The binder in this tutorial covers a mostly helical surface on a DUF982 domain-containing protein from Rhizobium, where exposed nonpolar side chains lie among charged ones and next to a loop. Every structure and binding outcome here comes from computation, and none has been measured.

The target sequence is: MRIYAVRCDCFVSFTEEASDMDTRWRNVVLIACKRTASMQAIATTQQALHCLLTHWPIAEGAAYMRALQICEGVEAKRALADEAEAAFRDACDEAHITYDVVMPSGVVGA

The starting design, an 88-residue helical minibinder, is: SILIRRIKFLIRQSKPQYAKVYKKYADYVIKNAKELSEEELEKIVEDLGKELEKAAEKYKDPDLEKLEDNYNIMKRLLKELVKERKSQ

The two are predicted to dock like this:
């Protein structure tokens, strides 16, 4: 068994579809960042993963770890973008991050 | 650095056979982060993956998907740490 190789440009001609990591979430999650005093829109799994890895206010936690793992699972096609959105919101709750959920038709779901 | 805390957290969550492999490579990257080139870091990360594979086969770990996901998380954390240290 091999751990997944770092090559990512083989056979790109067979999969012309957008990466699952770039698939737009059903909703946009707007989070407040206290360090930069700004709002950040998270709408894809790639954006969520970057936020969890670089800008997250806590270093540990069950929801944090699960969100990281689900985001990696989306890249590996073992998880869905909807699952990553839900896991990211749970991680926000755990970290006490204020966020809003914006739906495409203008209805706030959170 | 909060990145170092995250790296150590991931190691603590790992099975013992993987935790010792992660610790060896992570300690080296943490110590040398400012000096490591992208090429050197990529080789370290590749070597980490190979040793994790050997440990998984030796211990006949059935949960290779979780190992792969955690390896990819560690790889991203180490790359972000080197980036952070070079920007200081």
């Amino acid at each position: 068994m091999r751990i997944y190789a770092v090559r990512c440009d083989c056979f790109v001609s067979f999969t012309e579809e957008a990466s699952d990591m770039d698939t737009r979430w059903r909703n946009v999650v707007l989070i407040a960042c206290k360090r930069t005093a700004s709002m950040q829109a998270i709408a894809t799994t790639q954006q969520a993963l970057h936020c969890l890895l670089t800008h997250w206010p806590i270093a540990e936690g069950a929801a944090y770890m699960r969100a990281l793992q689900i985001c990696e699972g989306v890249e590996a096609k073992r998880a869905l973008a909807d699952e990553a959105e839900a896991a990211f919101r749970d991680a926000c709750d755990e970290a006490h991050i204020t966020y809003d959920v914006v739906m495409p038709s203008g209805v706030v779901g959170a | 650095s909060i990145l170092i805390r995250r790296i150590k957290f991931l190691i603590r969550q790992s099975k013992p056979q993987y935790a010792k492999v992660y610790k060896k490579y992570a300690d080296y990257v943490i110590k040398n982060a400012k000096e490591l080139s992208e090429e050197e870091l990529e080789k370290i990360v590749e070597d980490l993956g190979k040793e994790l594979e050997k440990a998984a086969e030796k211990y006949k770990d059935p949960d290779l998907e979780k190992l792969e996901d955690n390896y990819n998380i560690m790889k991203r954390l180490l790359k972000e740490l080197v980036k952070e240290r070079k920007s200081q």

The binder's first helix lies against the target's loop from W56 to G61 and the neighbouring Y64 and M65. Its fourth helix runs across the target's L53, L68, Q69 and E72, and brings acidic side chains to the target's R78. Each round mutates the binder and compares the result with the best design so far.

What happens with I73->R and L77->T, both in the fourth helix? The modelled interface deteriorates sharply, and no reliable pose emerges. The binder's I73 rests on the target's L68, Q69 and E72, and its L77 on the target's L53. Putting a charge and a small polar group there probably spoils the nonpolar packing, so both mutations are dropped.

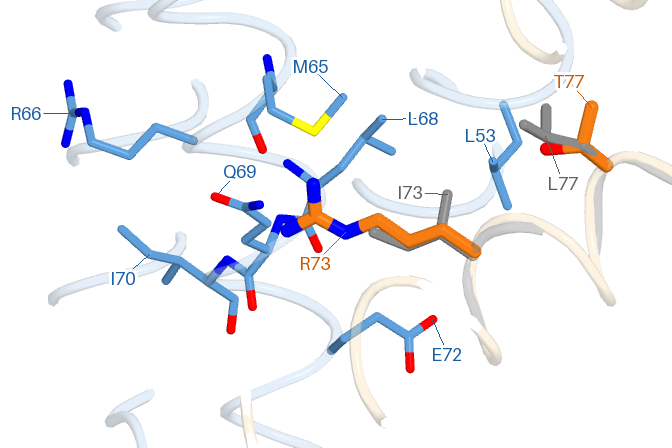
I73->R and L77->T, overlaid on the earlier pose near the target's L53, L68, Q69 and E72, with old side chains gray, new ones orange and target residues blue. Here and below, any dashes link polar atoms that lie close in one sampled model; the text follows the consensus of the predictions, so the two can differ.

How does the design respond to L36->I in a loop, V45->S in the third helix and R85->K in the fourth? It scores above the start, and all three are kept. None of these positions touches the target steadily before or after, so the contacts do not explain the gain.

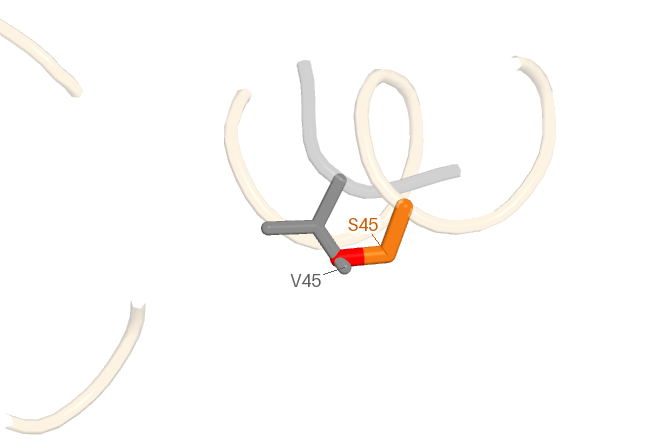
V45->S, with no target residue close enough to draw.

And K66->L with L78->F, both in the fourth helix? The modelled interface improves, making this the best design so far. Binder position 66 only grazes the target's Q69 as either lysine or leucine, and position 78 has no lasting contact. The more hydrophobic side chains might stabilize the binder itself, but that is a guess.

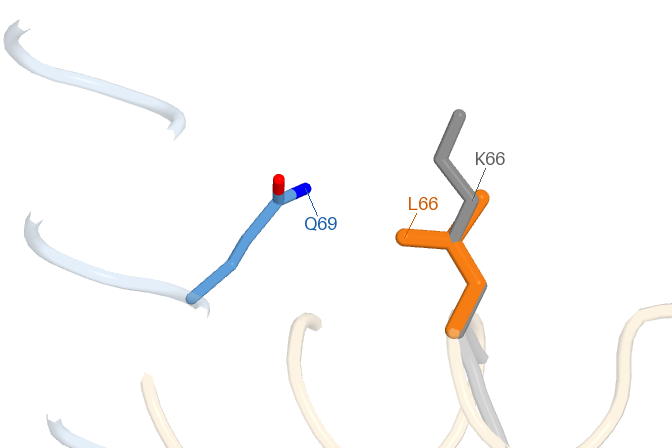
K66->L beside the target's Q69, with the old binder overlaid on the new pose.

What do R5->S and F9->V do in the first helix? The variant scores far below the best design so far. The binder's F9 spans the target's E60, G61 and M65, whereas valine reaches only E60, and serine nearly loses arginine's contact with the target's A59. The binder's L10 and L67 also come away from the target's M65 and I3. The shorter side chains seem to leave this region underfilled.

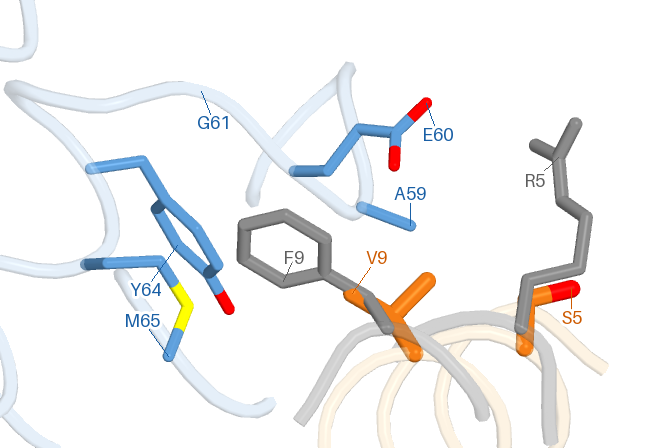
F9->V and R5->S near the target's A59, E60, G61, Y64 and M65.

What about F9->N together with N70->Q? The modelled interface deteriorates badly. Asparagine at binder position 9 just brushes the target's A59 and E60, while the longer glutamine at 70 loses a hydrogen bond to the target's Q69. The pose shifts, and new contacts from the binder's Q13 and N72 come with losses at its I2, R6 and L10.

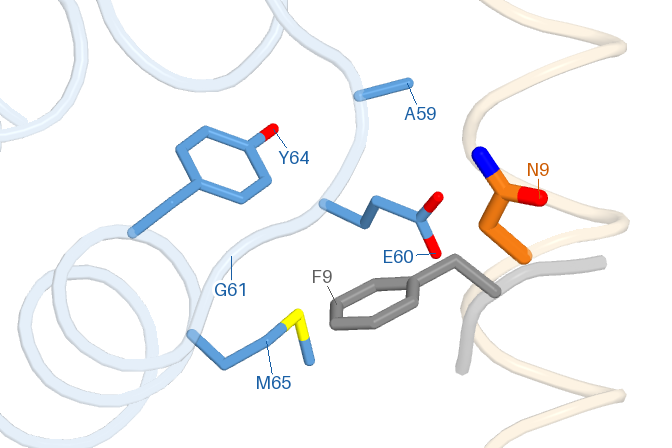
F9->N among the target's A59, E60, G61, Y64 and M65.

How do R6->Y and E53->M, in the first and third helices, fare? They score far lower, with no dependable pose. The binder's R6 hydrogen-bonds to the backbone of the target's L53 and W56 and to its Y64, a network that tyrosine's lone hydroxyl is unlikely to reproduce. The binder's E53 hardly meets the target, making R6->Y the likelier cause.

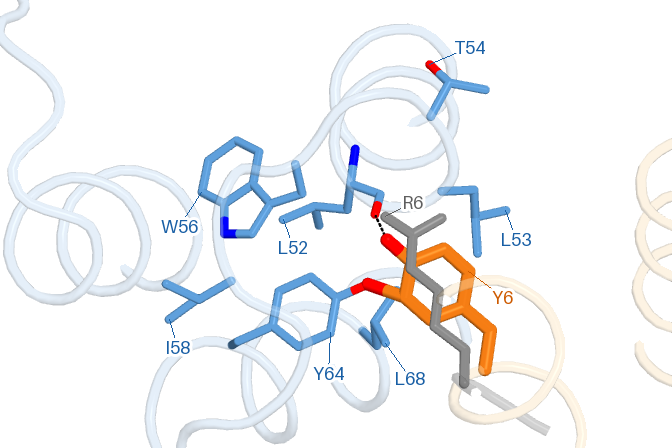
R6->Y near the target's L53, W56 and Y64.

Where do R5->L, R12->L and N72->F take the design? Far below the best design so far, and its placement becomes uncertain. Leucine at binder position 12 cannot keep arginine's salt bridge to the target's E60. The other two mutations put hydrophobic groups where the binder meets the target's A59 and E72, so any of the three could contribute.

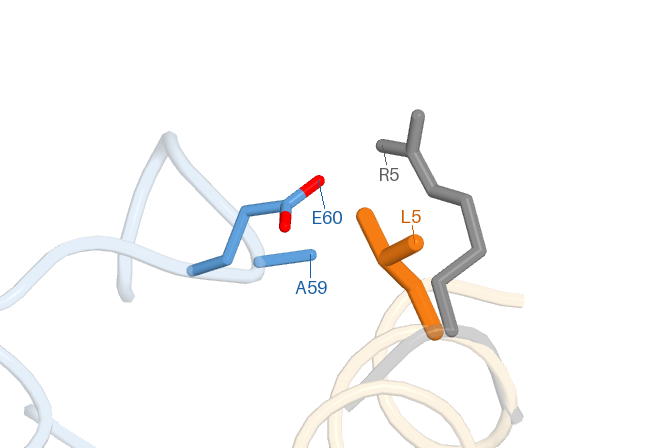
R5->L overlaid on the earlier pose, near the target's A59 and E60.

What follows from F9->L, E42->V and E65->Q? A steep deterioration of the modelled interface, leaving no trustworthy pose. Leucine lacks the broad ring that binder position 9 lays on the target's E60, G61 and M65, and glutamine lacks the charge that pairs the binder's E65 with the target's R78. The binder's E42, in the third helix, has no stable contact to lose.

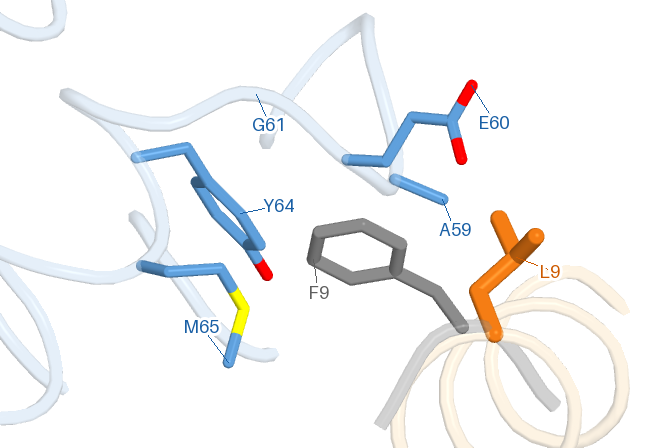
F9->L near the target's E60, G61 and M65.

How does L52->M in the third helix combine with E80->K in the fourth? The pair scores below the best design so far. Binder position 52 still only skims the target's I3. Lysine at 80 keeps the contact with the target's T54, adds one with L53 and hydrogen-bonds to H50, but the binder's I2 and R5 leave the target's A59. A local gain may be costing contact along the first helix.

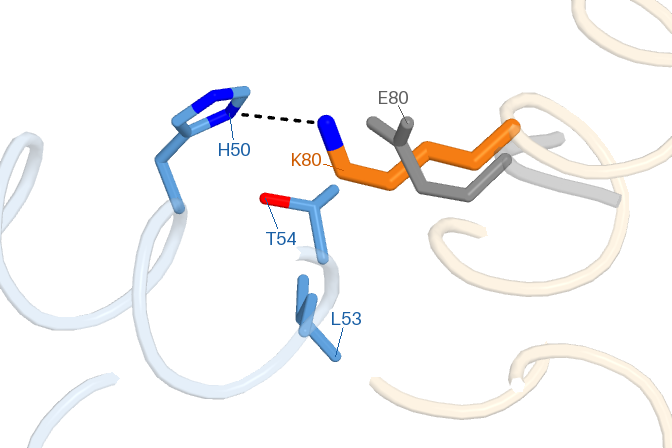
E80->K beside the target's H50, L53 and T54.

What is the effect of E57->W and I73->F? The modelled interface deteriorates greatly, and the binder cannot be placed with confidence. Its E57, in the third helix, makes no steady contact, but its I73 sits against the target's L68, Q69 and E72. Phenylalanine is hydrophobic too, so shape may matter here as well as polarity.

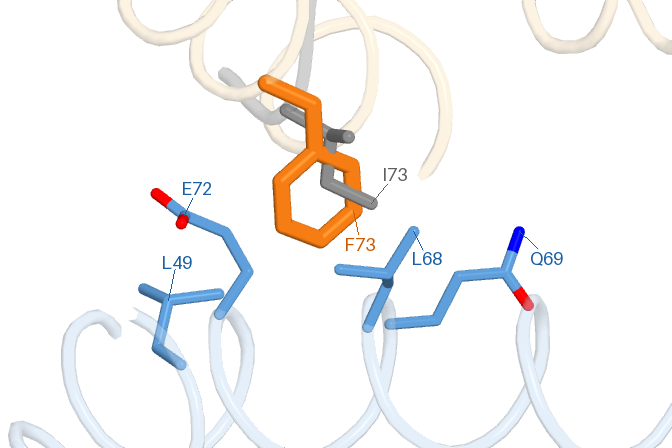
I73->F near the target's L49, L68, Q69 and E72.

What comes of R6->I, F9->K and E53->V? The design scores far lower and has no convincing pose. An isoleucine side chain cannot donate the binder's hydrogen bonds to the target's L53, W56 and Y64, and lysine replaces the ring beside the target's M65 with a flexible charge. These seem more consequential than the change at the binder's peripheral E53.

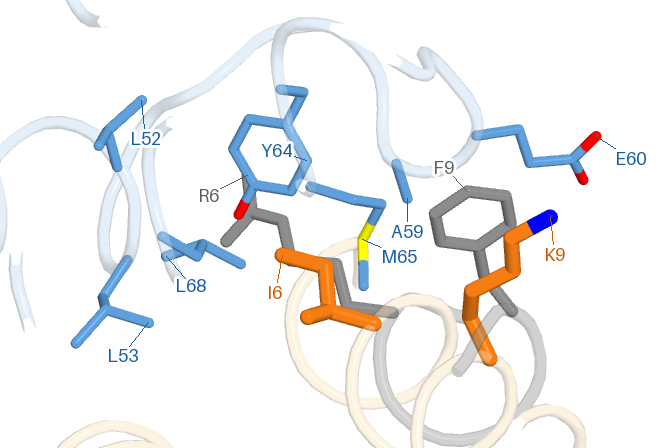
R6->I and F9->K near the target's L53, A59, E60, Y64 and M65.

How about I2->M in the first helix and A19->R in the second? The modelled interface improves, and both are carried forward. Methionine packs on the target's I58 and A59 as isoleucine did, while binder position 19 stays clear of the target. The binder's R6 gains packing on the target's L53, and its F9 on A59 and Y64, although its R5 slips from A59. The flexible methionine may let the first helix settle more snugly.

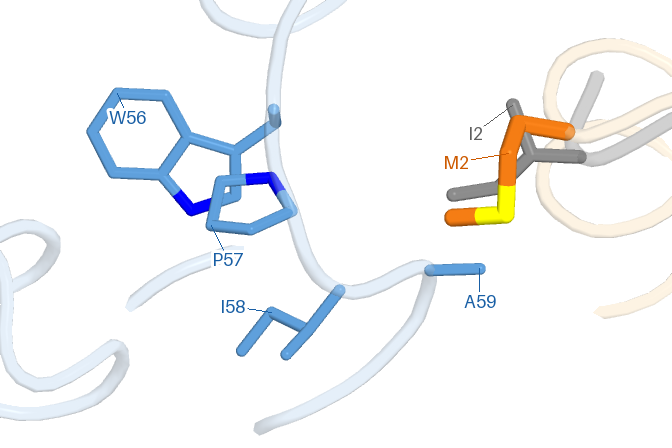
I2->M beside the target's W56, P57, I58 and A59.

What happens with R6->Q and I73->T? The variant scores far below the new best design so far. The binder adopts a different pose: glutamine gives up the backbone hydrogen bonds to the target's L53 and W56 for a bond to E72, and threonine lands on the target's L53 and T54. The original pair probably helps fix how the helices sit.

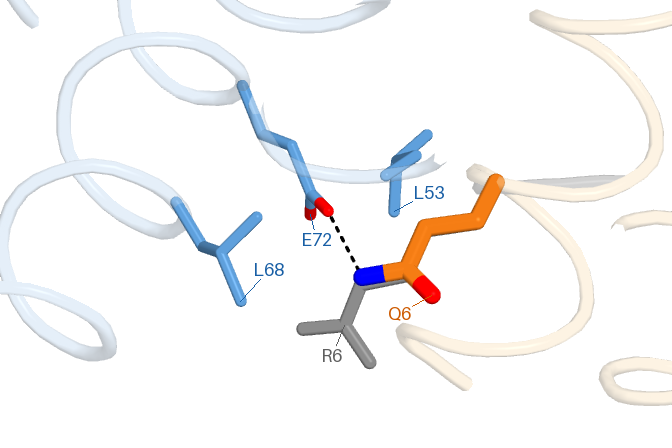
R6->Q near the target's L53, L68 and E72, with the old binder overlaid on the new pose.

And F9->P with L77->N? The modelled interface deteriorates severely. Of the target's A59, E60, Y64 and M65, proline touches only E60, and it may also distort the helix. Polar asparagine scarcely reaches the target's L53, and the binder's D69 ends up near the like-charged E72 of the target.

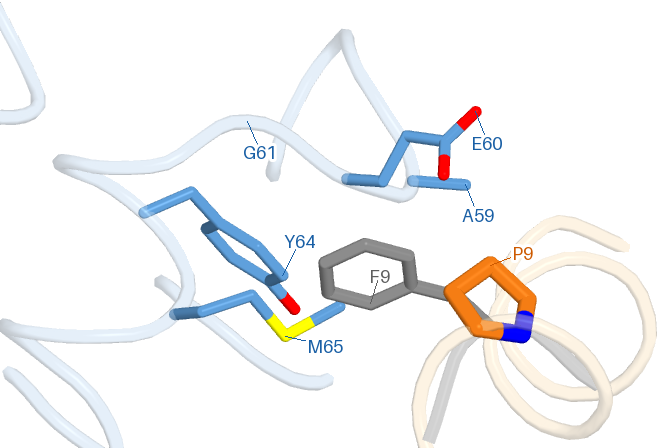
F9->P near the target's A59, E60, Y64 and M65.

How do N72->D and E80->R, both in the fourth helix, compare? They score far below the best design so far. Aspartate sets a negative charge beside the target's E72, which is probably repulsive. Arginine hydrogen-bonds to the target's H50 and T54 and packs on L53, but the binder's R6 stops packing on the target's W56.

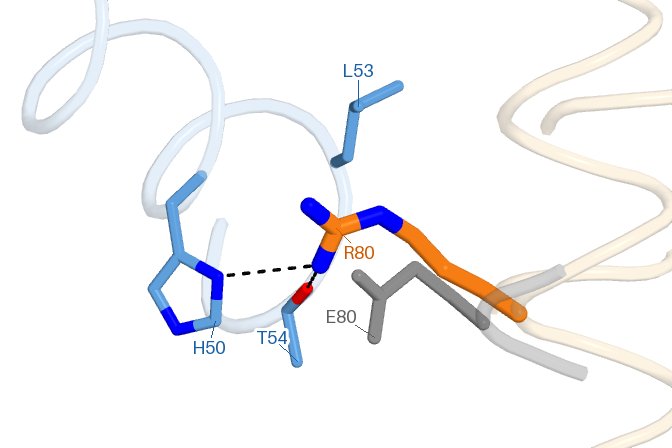
E80->R beside the target's H50, L53 and T54.

What do L10->A, I73->L and E80->K bring? A large deterioration in the modelled interface. Alanine at binder position 10 almost loses the target's M65, leucine at 73 trades the target's Q69 for M65, and lysine again bonds to the target's H50. Despite some new contacts elsewhere, the binder's R6, F9 and N72 lose packing on the target's W56, A59 and E72, suggesting a poorer overall fit.

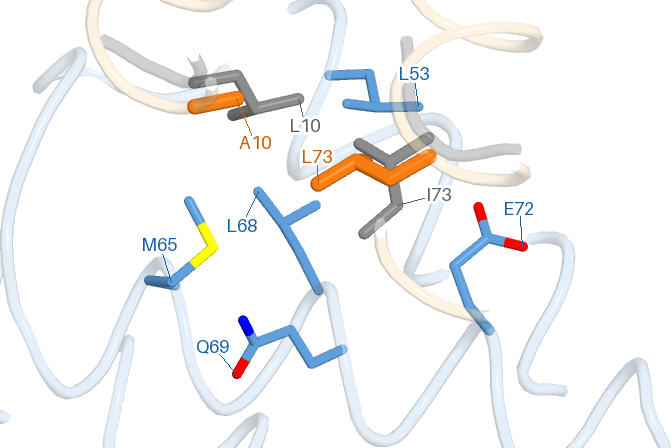
I73->L and L10->A near the target's M65, L68, Q69 and E72.

What about R19->A and K85->R, which restore starting residues, along with S87->A? The modelled interface is essentially unchanged, and the best design so far stays. None of these positions contacts the target steadily. This hints that the earlier gains owed little to A19->R or R85->K.

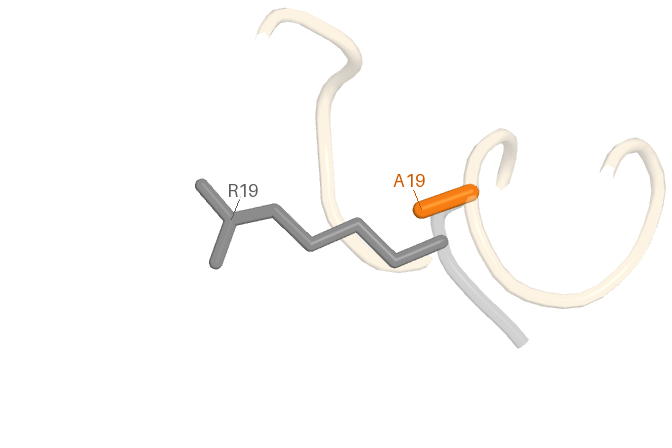
R19->A, with no target residue within drawing range.

What is the result of R5->M and Q13->Y in the first helix? The variant scores far lower, and its pose is unresolved. The binder's R5 now only grazes the target's A59, while its Q13 packs on the target's M65. A bulky tyrosine could crowd that spot, though losing the arginine may matter too.

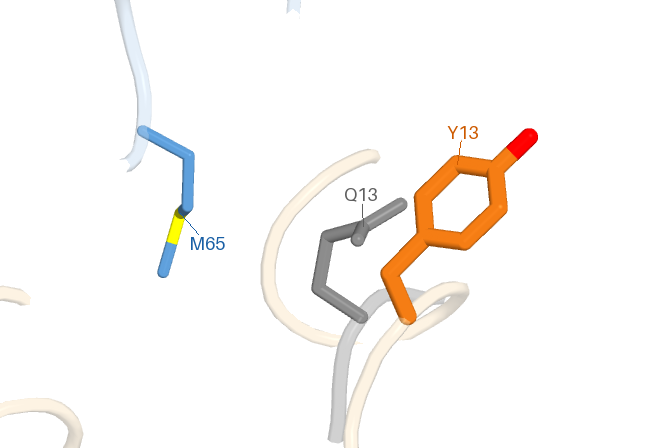
Q13->Y overlaid on the earlier pose, beside the target's M65.

The best design overall carries I2->M, A19->R, L36->I, V45->S, K66->L, L78->F and R85->K. It scores far above the start, with a confidently predicted interface.

Its sequence is: SMLIRRIKFLIRQSKPQYRKVYKKYADYVIKNAKEISEEELEKISEDLGKELEKAAEKYKDPDLELLEDNYNIMKRLFKELVKEKKSQ

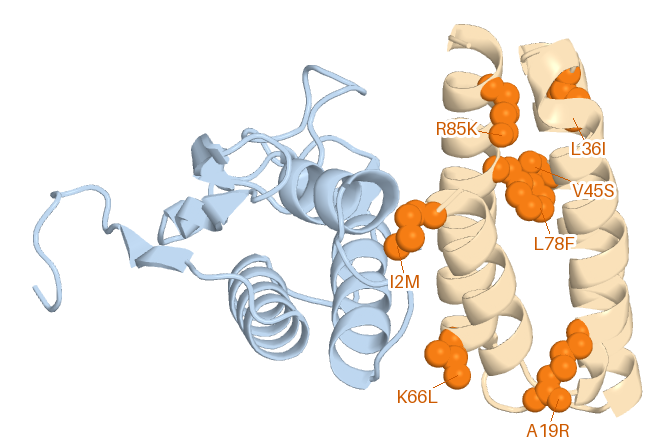
The final complex, with the target pale blue, the binder pale orange and side chains that differ from the start as orange spheres.

What, then, does this target want? Since mutations always came in groups, the case for each position is an inference. On the binder's first helix, the predictions favor arginine at 6 to hydrogen-bond with the backbone of the target's L53 and W56, and phenylalanine at 9 to cover the target's A59, E60, Y64 and M65. Around these they favor methionine at 2 against the target's I58 and A59, leucine at 10 and glutamine at 13 against its M65, and arginine at 12 opposite its E60.

On the fourth helix, they favor isoleucine at 73 against the target's L68, Q69 and E72, and leucine at 77 against its L53. The best model also pairs the binder's acidic E65, E68 and D69 with the target's R78, and the binder's R76 with the target's E72. The predictions argue against replacing the binder's R5, R6, F9 or I73, making its position 77 polar, adding negative charge beside the target's E72, or putting a positive residue at binder position 80, even one that adds hydrogen bonds. They favor keeping the central contacts intact and making changes at the rim or away from the interface.